The target is a MOSC domain-containing protein from Alphaproteobacteria.

Target sequence: MKPNRKKLDNAIPSILSAPKNDAQIEQLCYRPEFGERNFVDMLPVSVNGGVQGCRWSHSPWLKKKDGSGDPRIQVSILQKRVLDLVYVPGDDEIHPGDTFIVDMDLSHDNLPIGSVIQAGSALLRVSDHWNNACVKWKVRYGSDALDWVRKDENIKFRLRGVLCEIIKDGTIINGELLQKV

Starting minibinder sequence: MSVEFIIVLHQEKIWEEFQQEMAAQGIELDLDDPEIKEKFKEFFRRKLKAHGKVYKPEDDEYADEIYEFFRDNQ

Nothing here has been assayed; every structure and every effect on binding is a model's prediction.

The first trial makes the change E12D in the binder's first helix, where Glu12 rests against target Phe34 and forms salt bridges with target Arg55 and Lys136. With E12D, predicted binding comes out about equal to that of the starting design, which remains the incumbent. Asp12 keeps these interactions, so a shorter acid seems to suffice, although binder Val8 loses its backbone hydrogen bond to target Lys136.

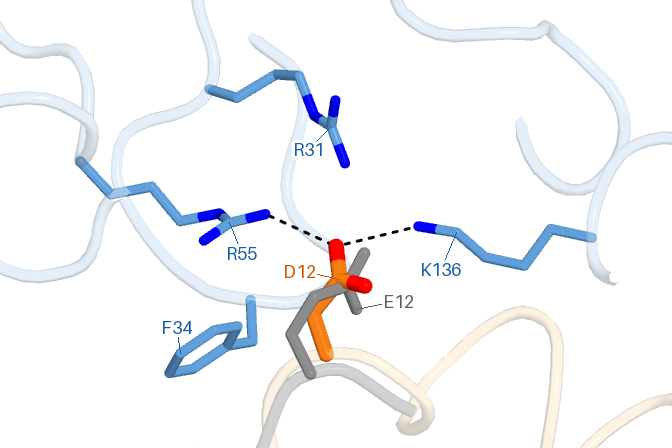
E12D, with the old side chain gray, the new one orange, and target Arg31, Phe34, Arg55 and Lys136 blue. Dashes in these pictures mark polar contacts in a single prediction; the text follows the consensus of the predictions, so the two can differ.

E4V replaces binder Glu4, which lies against target Val139 from early in the first helix. This variant's modelled binding is on par with the incumbent's. Val4 has no lasting contact, and the binder shifts: its Phe5 meets target Val139, while its Glu65 loses a salt bridge to target Lys138. The gains and losses may offset each other.

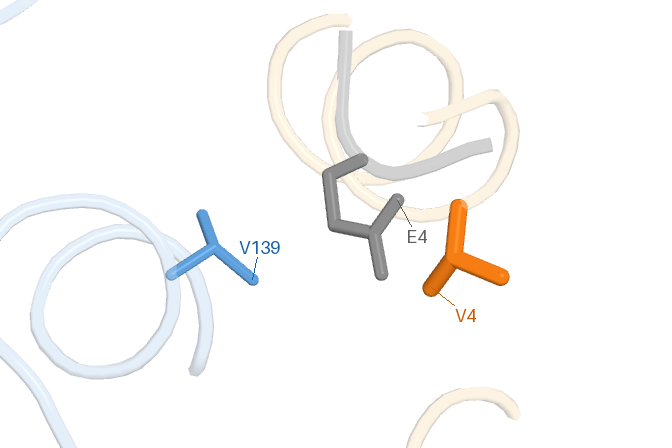
E4V, shown with target Val139.

I7M alters binder Ile7, which only grazes target Val135, Lys136 and Val139. In the I7M variant, predicted recognition of the target is about equal to the incumbent's. Met7 finds no steady partner, and the pose shifts, bringing binder Phe5 onto target Val139 in place of Glu4. Position 7 appears peripheral.

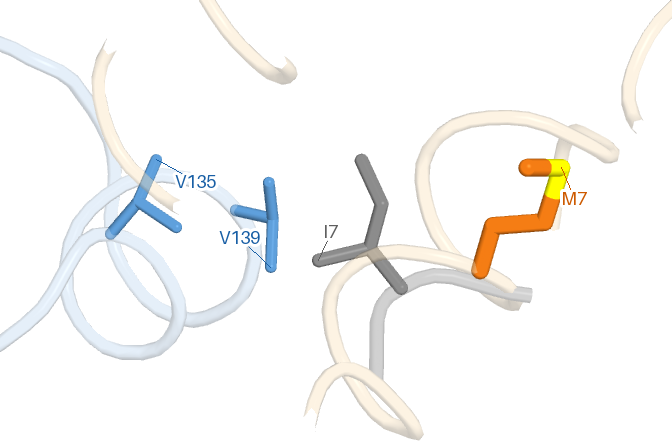
I7M, shown with target Val135 and Val139.

Binder Leu9, changed in L9M, sits at the fringe of the target loop bearing Phe34 and Gly35. Computed affinity holds after this change. Met9 settles against target Gly35, but that small hydrophobic contact apparently adds too little to matter.

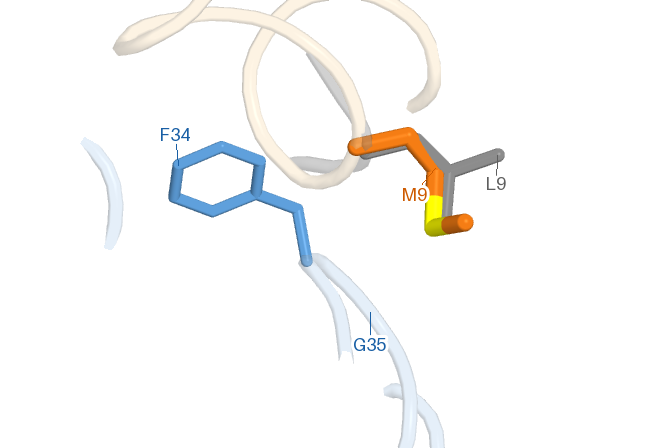
L9M beside target Phe34 and Gly35.

F69M falls in the binder's third helix, where Phe69 nestles among target loop residues Trp61, Asn132, Ala133 and Cys134. The change is predicted to render the binder less sticky toward the target. No reliable bound pose emerges, so Met69's contacts are unknown. A flexible chain plausibly cannot replace the broad, flat face of an aromatic ring here, and Phe69 stays.

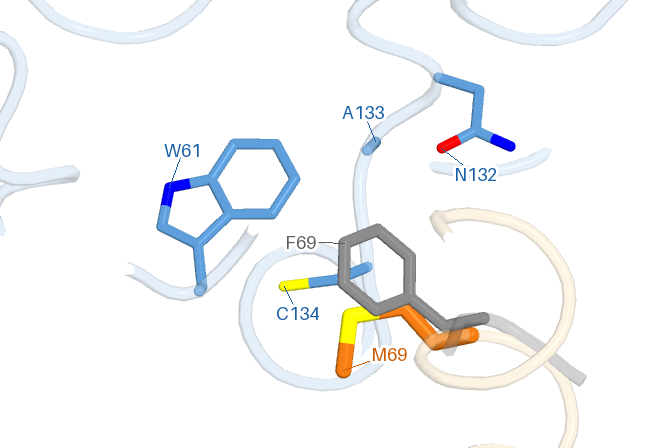
F69M among target Trp61, Asn132, Ala133 and Cys134.

Back in the first helix, E16M replaces binder Glu16, which has only glancing contact with target Phe34, Ser59 and Pro60. With E16M, modelled binding comes out level with the incumbent's. Met16 leans on target Phe34, perhaps too near the rim of the interface to bury much surface.

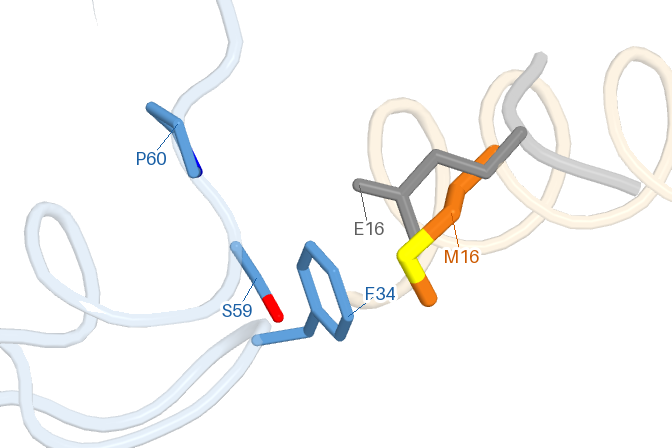
E16M, shown with target Phe34, Ser59 and Pro60.

E61A trims binder Glu61, a third-helix residue that forms a salt bridge with target Lys138. The variant's binding is predicted to be on par with that of the incumbent. Ala61 makes no sustained contact. The bridge looks dispensable, possibly because binder Glu65 pairs with the same lysine.

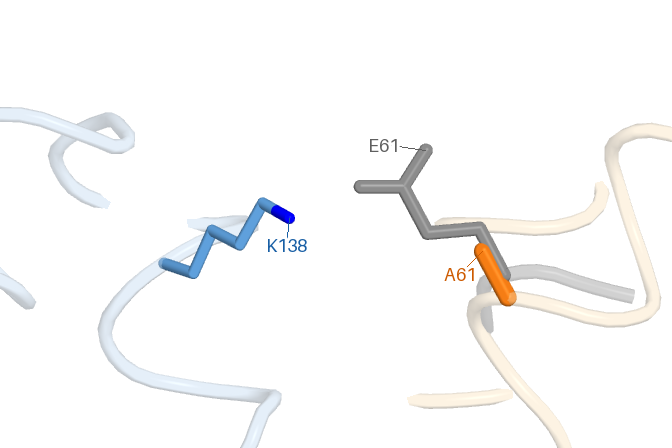
E61A, shown with target Lys138.

V8H changes binder Val8, whose side chain touches target Val139 while its backbone hydrogen-bonds to target Lys136. In the V8H variant, computed recognition of the target is poorer than in the incumbent. The model cannot place this binder with confidence. One inference is that a rigid, polar ring fits badly against this target helix.

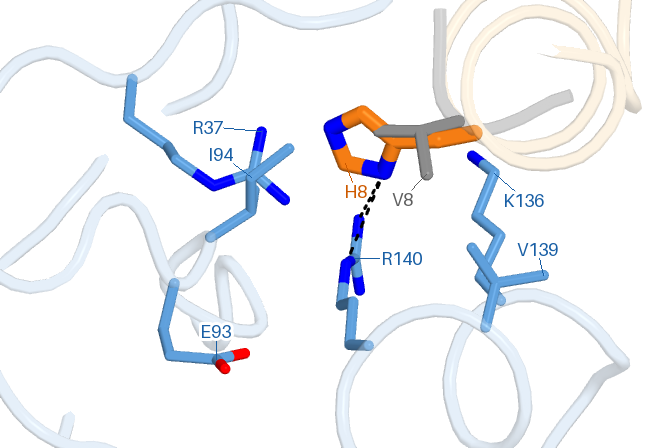
V8H amid target residues including Glu93, Lys136, Val139 and Arg140.

E4A returns to binder Glu4 and its contact with target Val139. Predicted affinity holds. Ala4 still touches that valine, and together with E4V this suggests that neither the charge nor the length of glutamate matters much here.

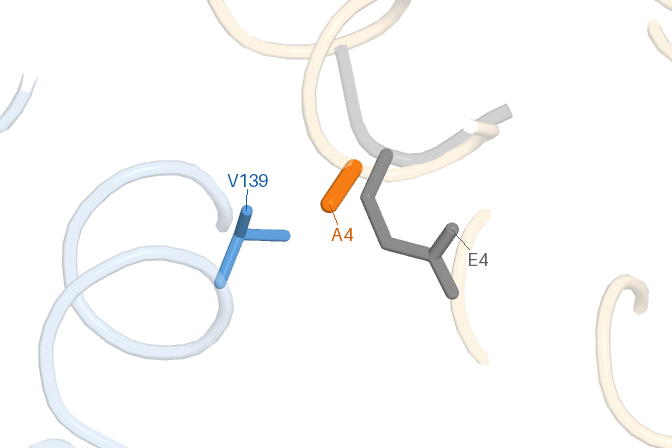
E4A beside target Val139.

V8Y puts tyrosine in place of binder Val8, the neighbor of target Lys136 and Val139. The change is expected to leave the binder less sticky than the incumbent. There is no dependable pose to inspect, but tyrosine and histidine both carry rigid, flat rings, which this site may be unable to accommodate. The starting design is still the incumbent.

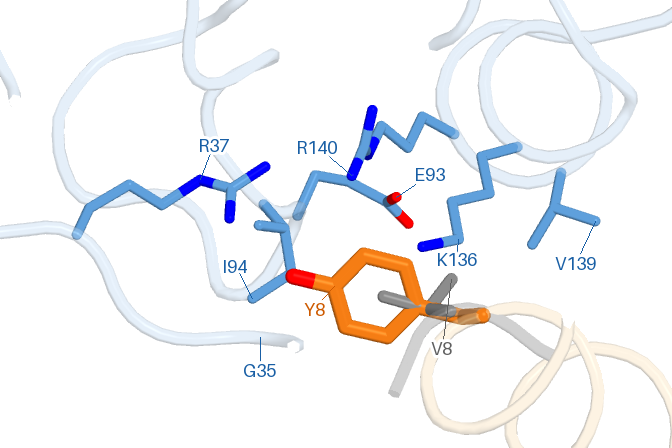
V8Y amid target residues including Arg37, Glu93, Lys136, Val139 and Arg140.

F69W exchanges binder Phe69, which lies against target Trp61, Asn132, Ala133 and Cys134, for tryptophan. With F69W, predicted binding comes out far stronger than for the incumbent. Trp69 stays against target Trp61 and Cys134 and now hydrogen-bonds to target Asn132. The indole probably suits these loops because it combines a wide aromatic face with a hydrogen-bond donor; phenylalanine offers only an aromatic face, and methionine neither. This variant becomes the incumbent.

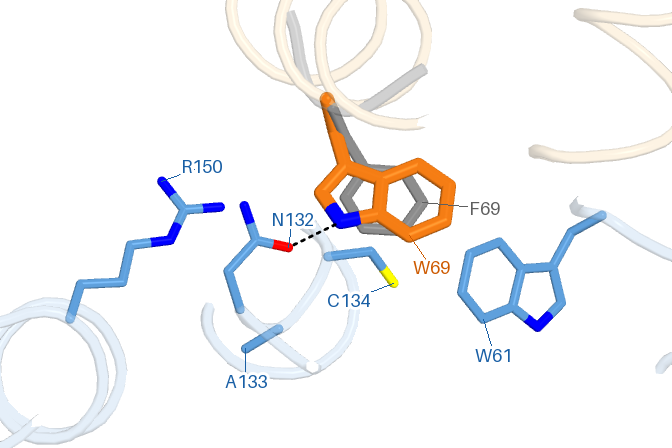
F69W among target Trp61, Asn132, Ala133, Cys134 and Arg150.

On that background, E65V replaces binder Glu65, which lies along target Lys138 and forms a salt bridge with it. The modelled binding of this variant is on par with the incumbent's. Val65 instead meets target Val135 and Leu146, and the binder's first helix adjusts, with the backbone hydrogen bond to target Lys136 passing from binder Val8 to Leu9. Hydrophobic contact seems to compensate for the lost charge pair, and the change is not kept.

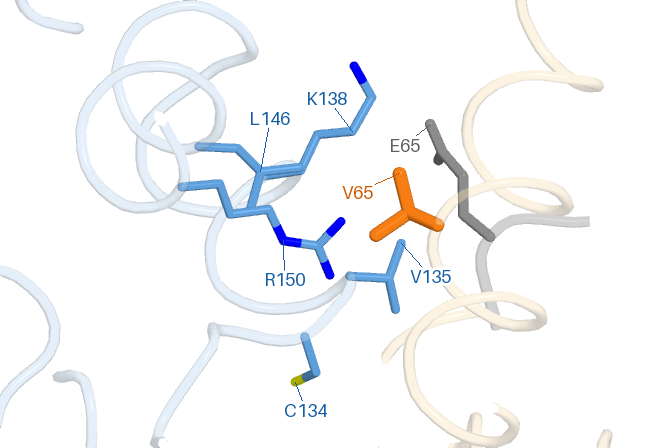
E65V, shown with target Cys134, Val135, Lys138, Leu146 and Arg150.

Y62M alters third-helix Tyr62 of the binder, which spans target Val135 and Val139. In the Y62M variant, predicted recognition of the target is poorer than in the incumbent. Met62 merely brushes target Val135. The ring likely covers the two valines in a way that a narrow chain cannot, so Tyr62 is retained.

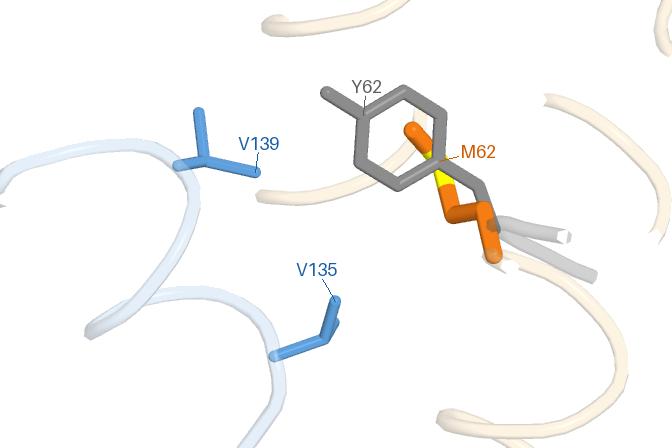
Y62M beside target Val135 and Val139.

V8L substitutes leucine for binder Val8, which contacts target Val139 and makes a backbone hydrogen bond to target Lys136. As a result of V8L, computed affinity increases. Leu8 preserves both interactions and also presses against target Lys136 and Arg140. Its longer aliphatic chain can presumably reach the hydrocarbon stems of those residues, while fitting where the histidine and tyrosine rings may not. V8L joins F69W in the incumbent.

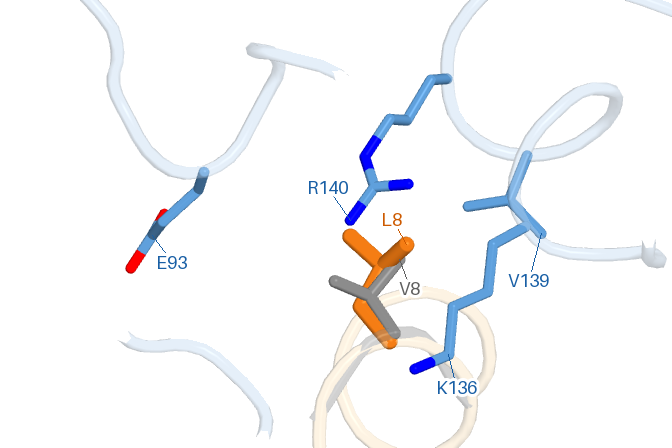
V8L amid target Glu93, Lys136, Val139 and Arg140.

F5K places lysine in the binder's first helix where Phe5 rests on target Glu93. The change is predicted to render the binder stickier toward the target than the incumbent. Lys5 keeps the contact and adds a salt bridge to the same glutamate. A positive charge is probably a better partner for this acid than a nonpolar ring, and the change is carried forward.

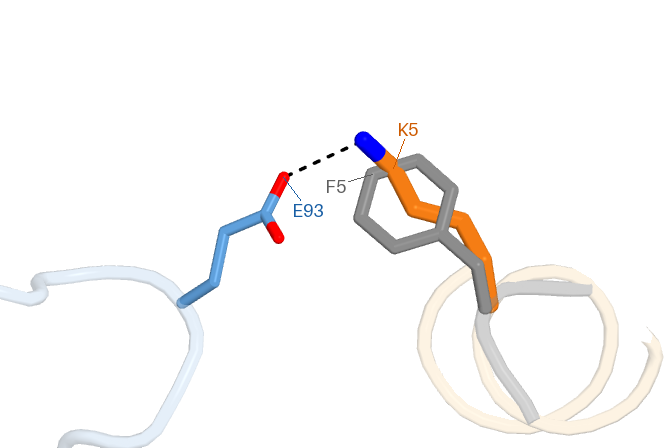
F5K beside target Glu93.

The best design in the series combines F5K, V8L and F69W. Its interface is modelled with confidence, and its predicted binding ranks far above that of the starting design.

Final sequence: MSVEKIILLHQEKIWEEFQQEMAAQGIELDLDDPEIKEKFKEFFRRKLKAHGKVYKPEDDEYADEIYEWFRDNQ

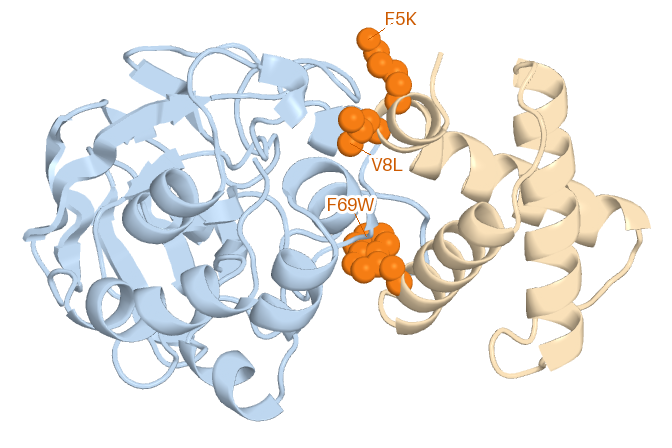
The whole final complex, with the target pale blue, the binder pale orange, and the side chains from F5K, V8L and F69W as orange spheres.

The predictions favor a binder that grips this target with two helices. On the binder's third helix, position 69 gives the largest gain and prefers tryptophan, whose ring lies against target Trp61 and Cys134 and hydrogen-bonds to target Asn132. Binder position 62 favors a broad side chain such as tyrosine across target Val135 and Val139. On the first helix, position 8 calls for a medium-sized aliphatic residue, with leucine the best of those tried, against target Lys136, Val139 and Arg140. Position 5 does better with a positive charge facing target Glu93.

An acid at binder position 12 pairs with target Lys136 at either length, and binder Asn73 hydrogen-bonds to target His129 and Asn132, although no trial tests removing these interactions. The single changes tried at binder positions 4, 7, 9, 16, 61 and 65 leave predicted binding about the same, so extra hydrophobic character there offers little evident benefit. The changes to avoid, according to the model, are histidine or tyrosine at position 8 and the replacement of the aromatic ring at position 62 or 69 with methionine.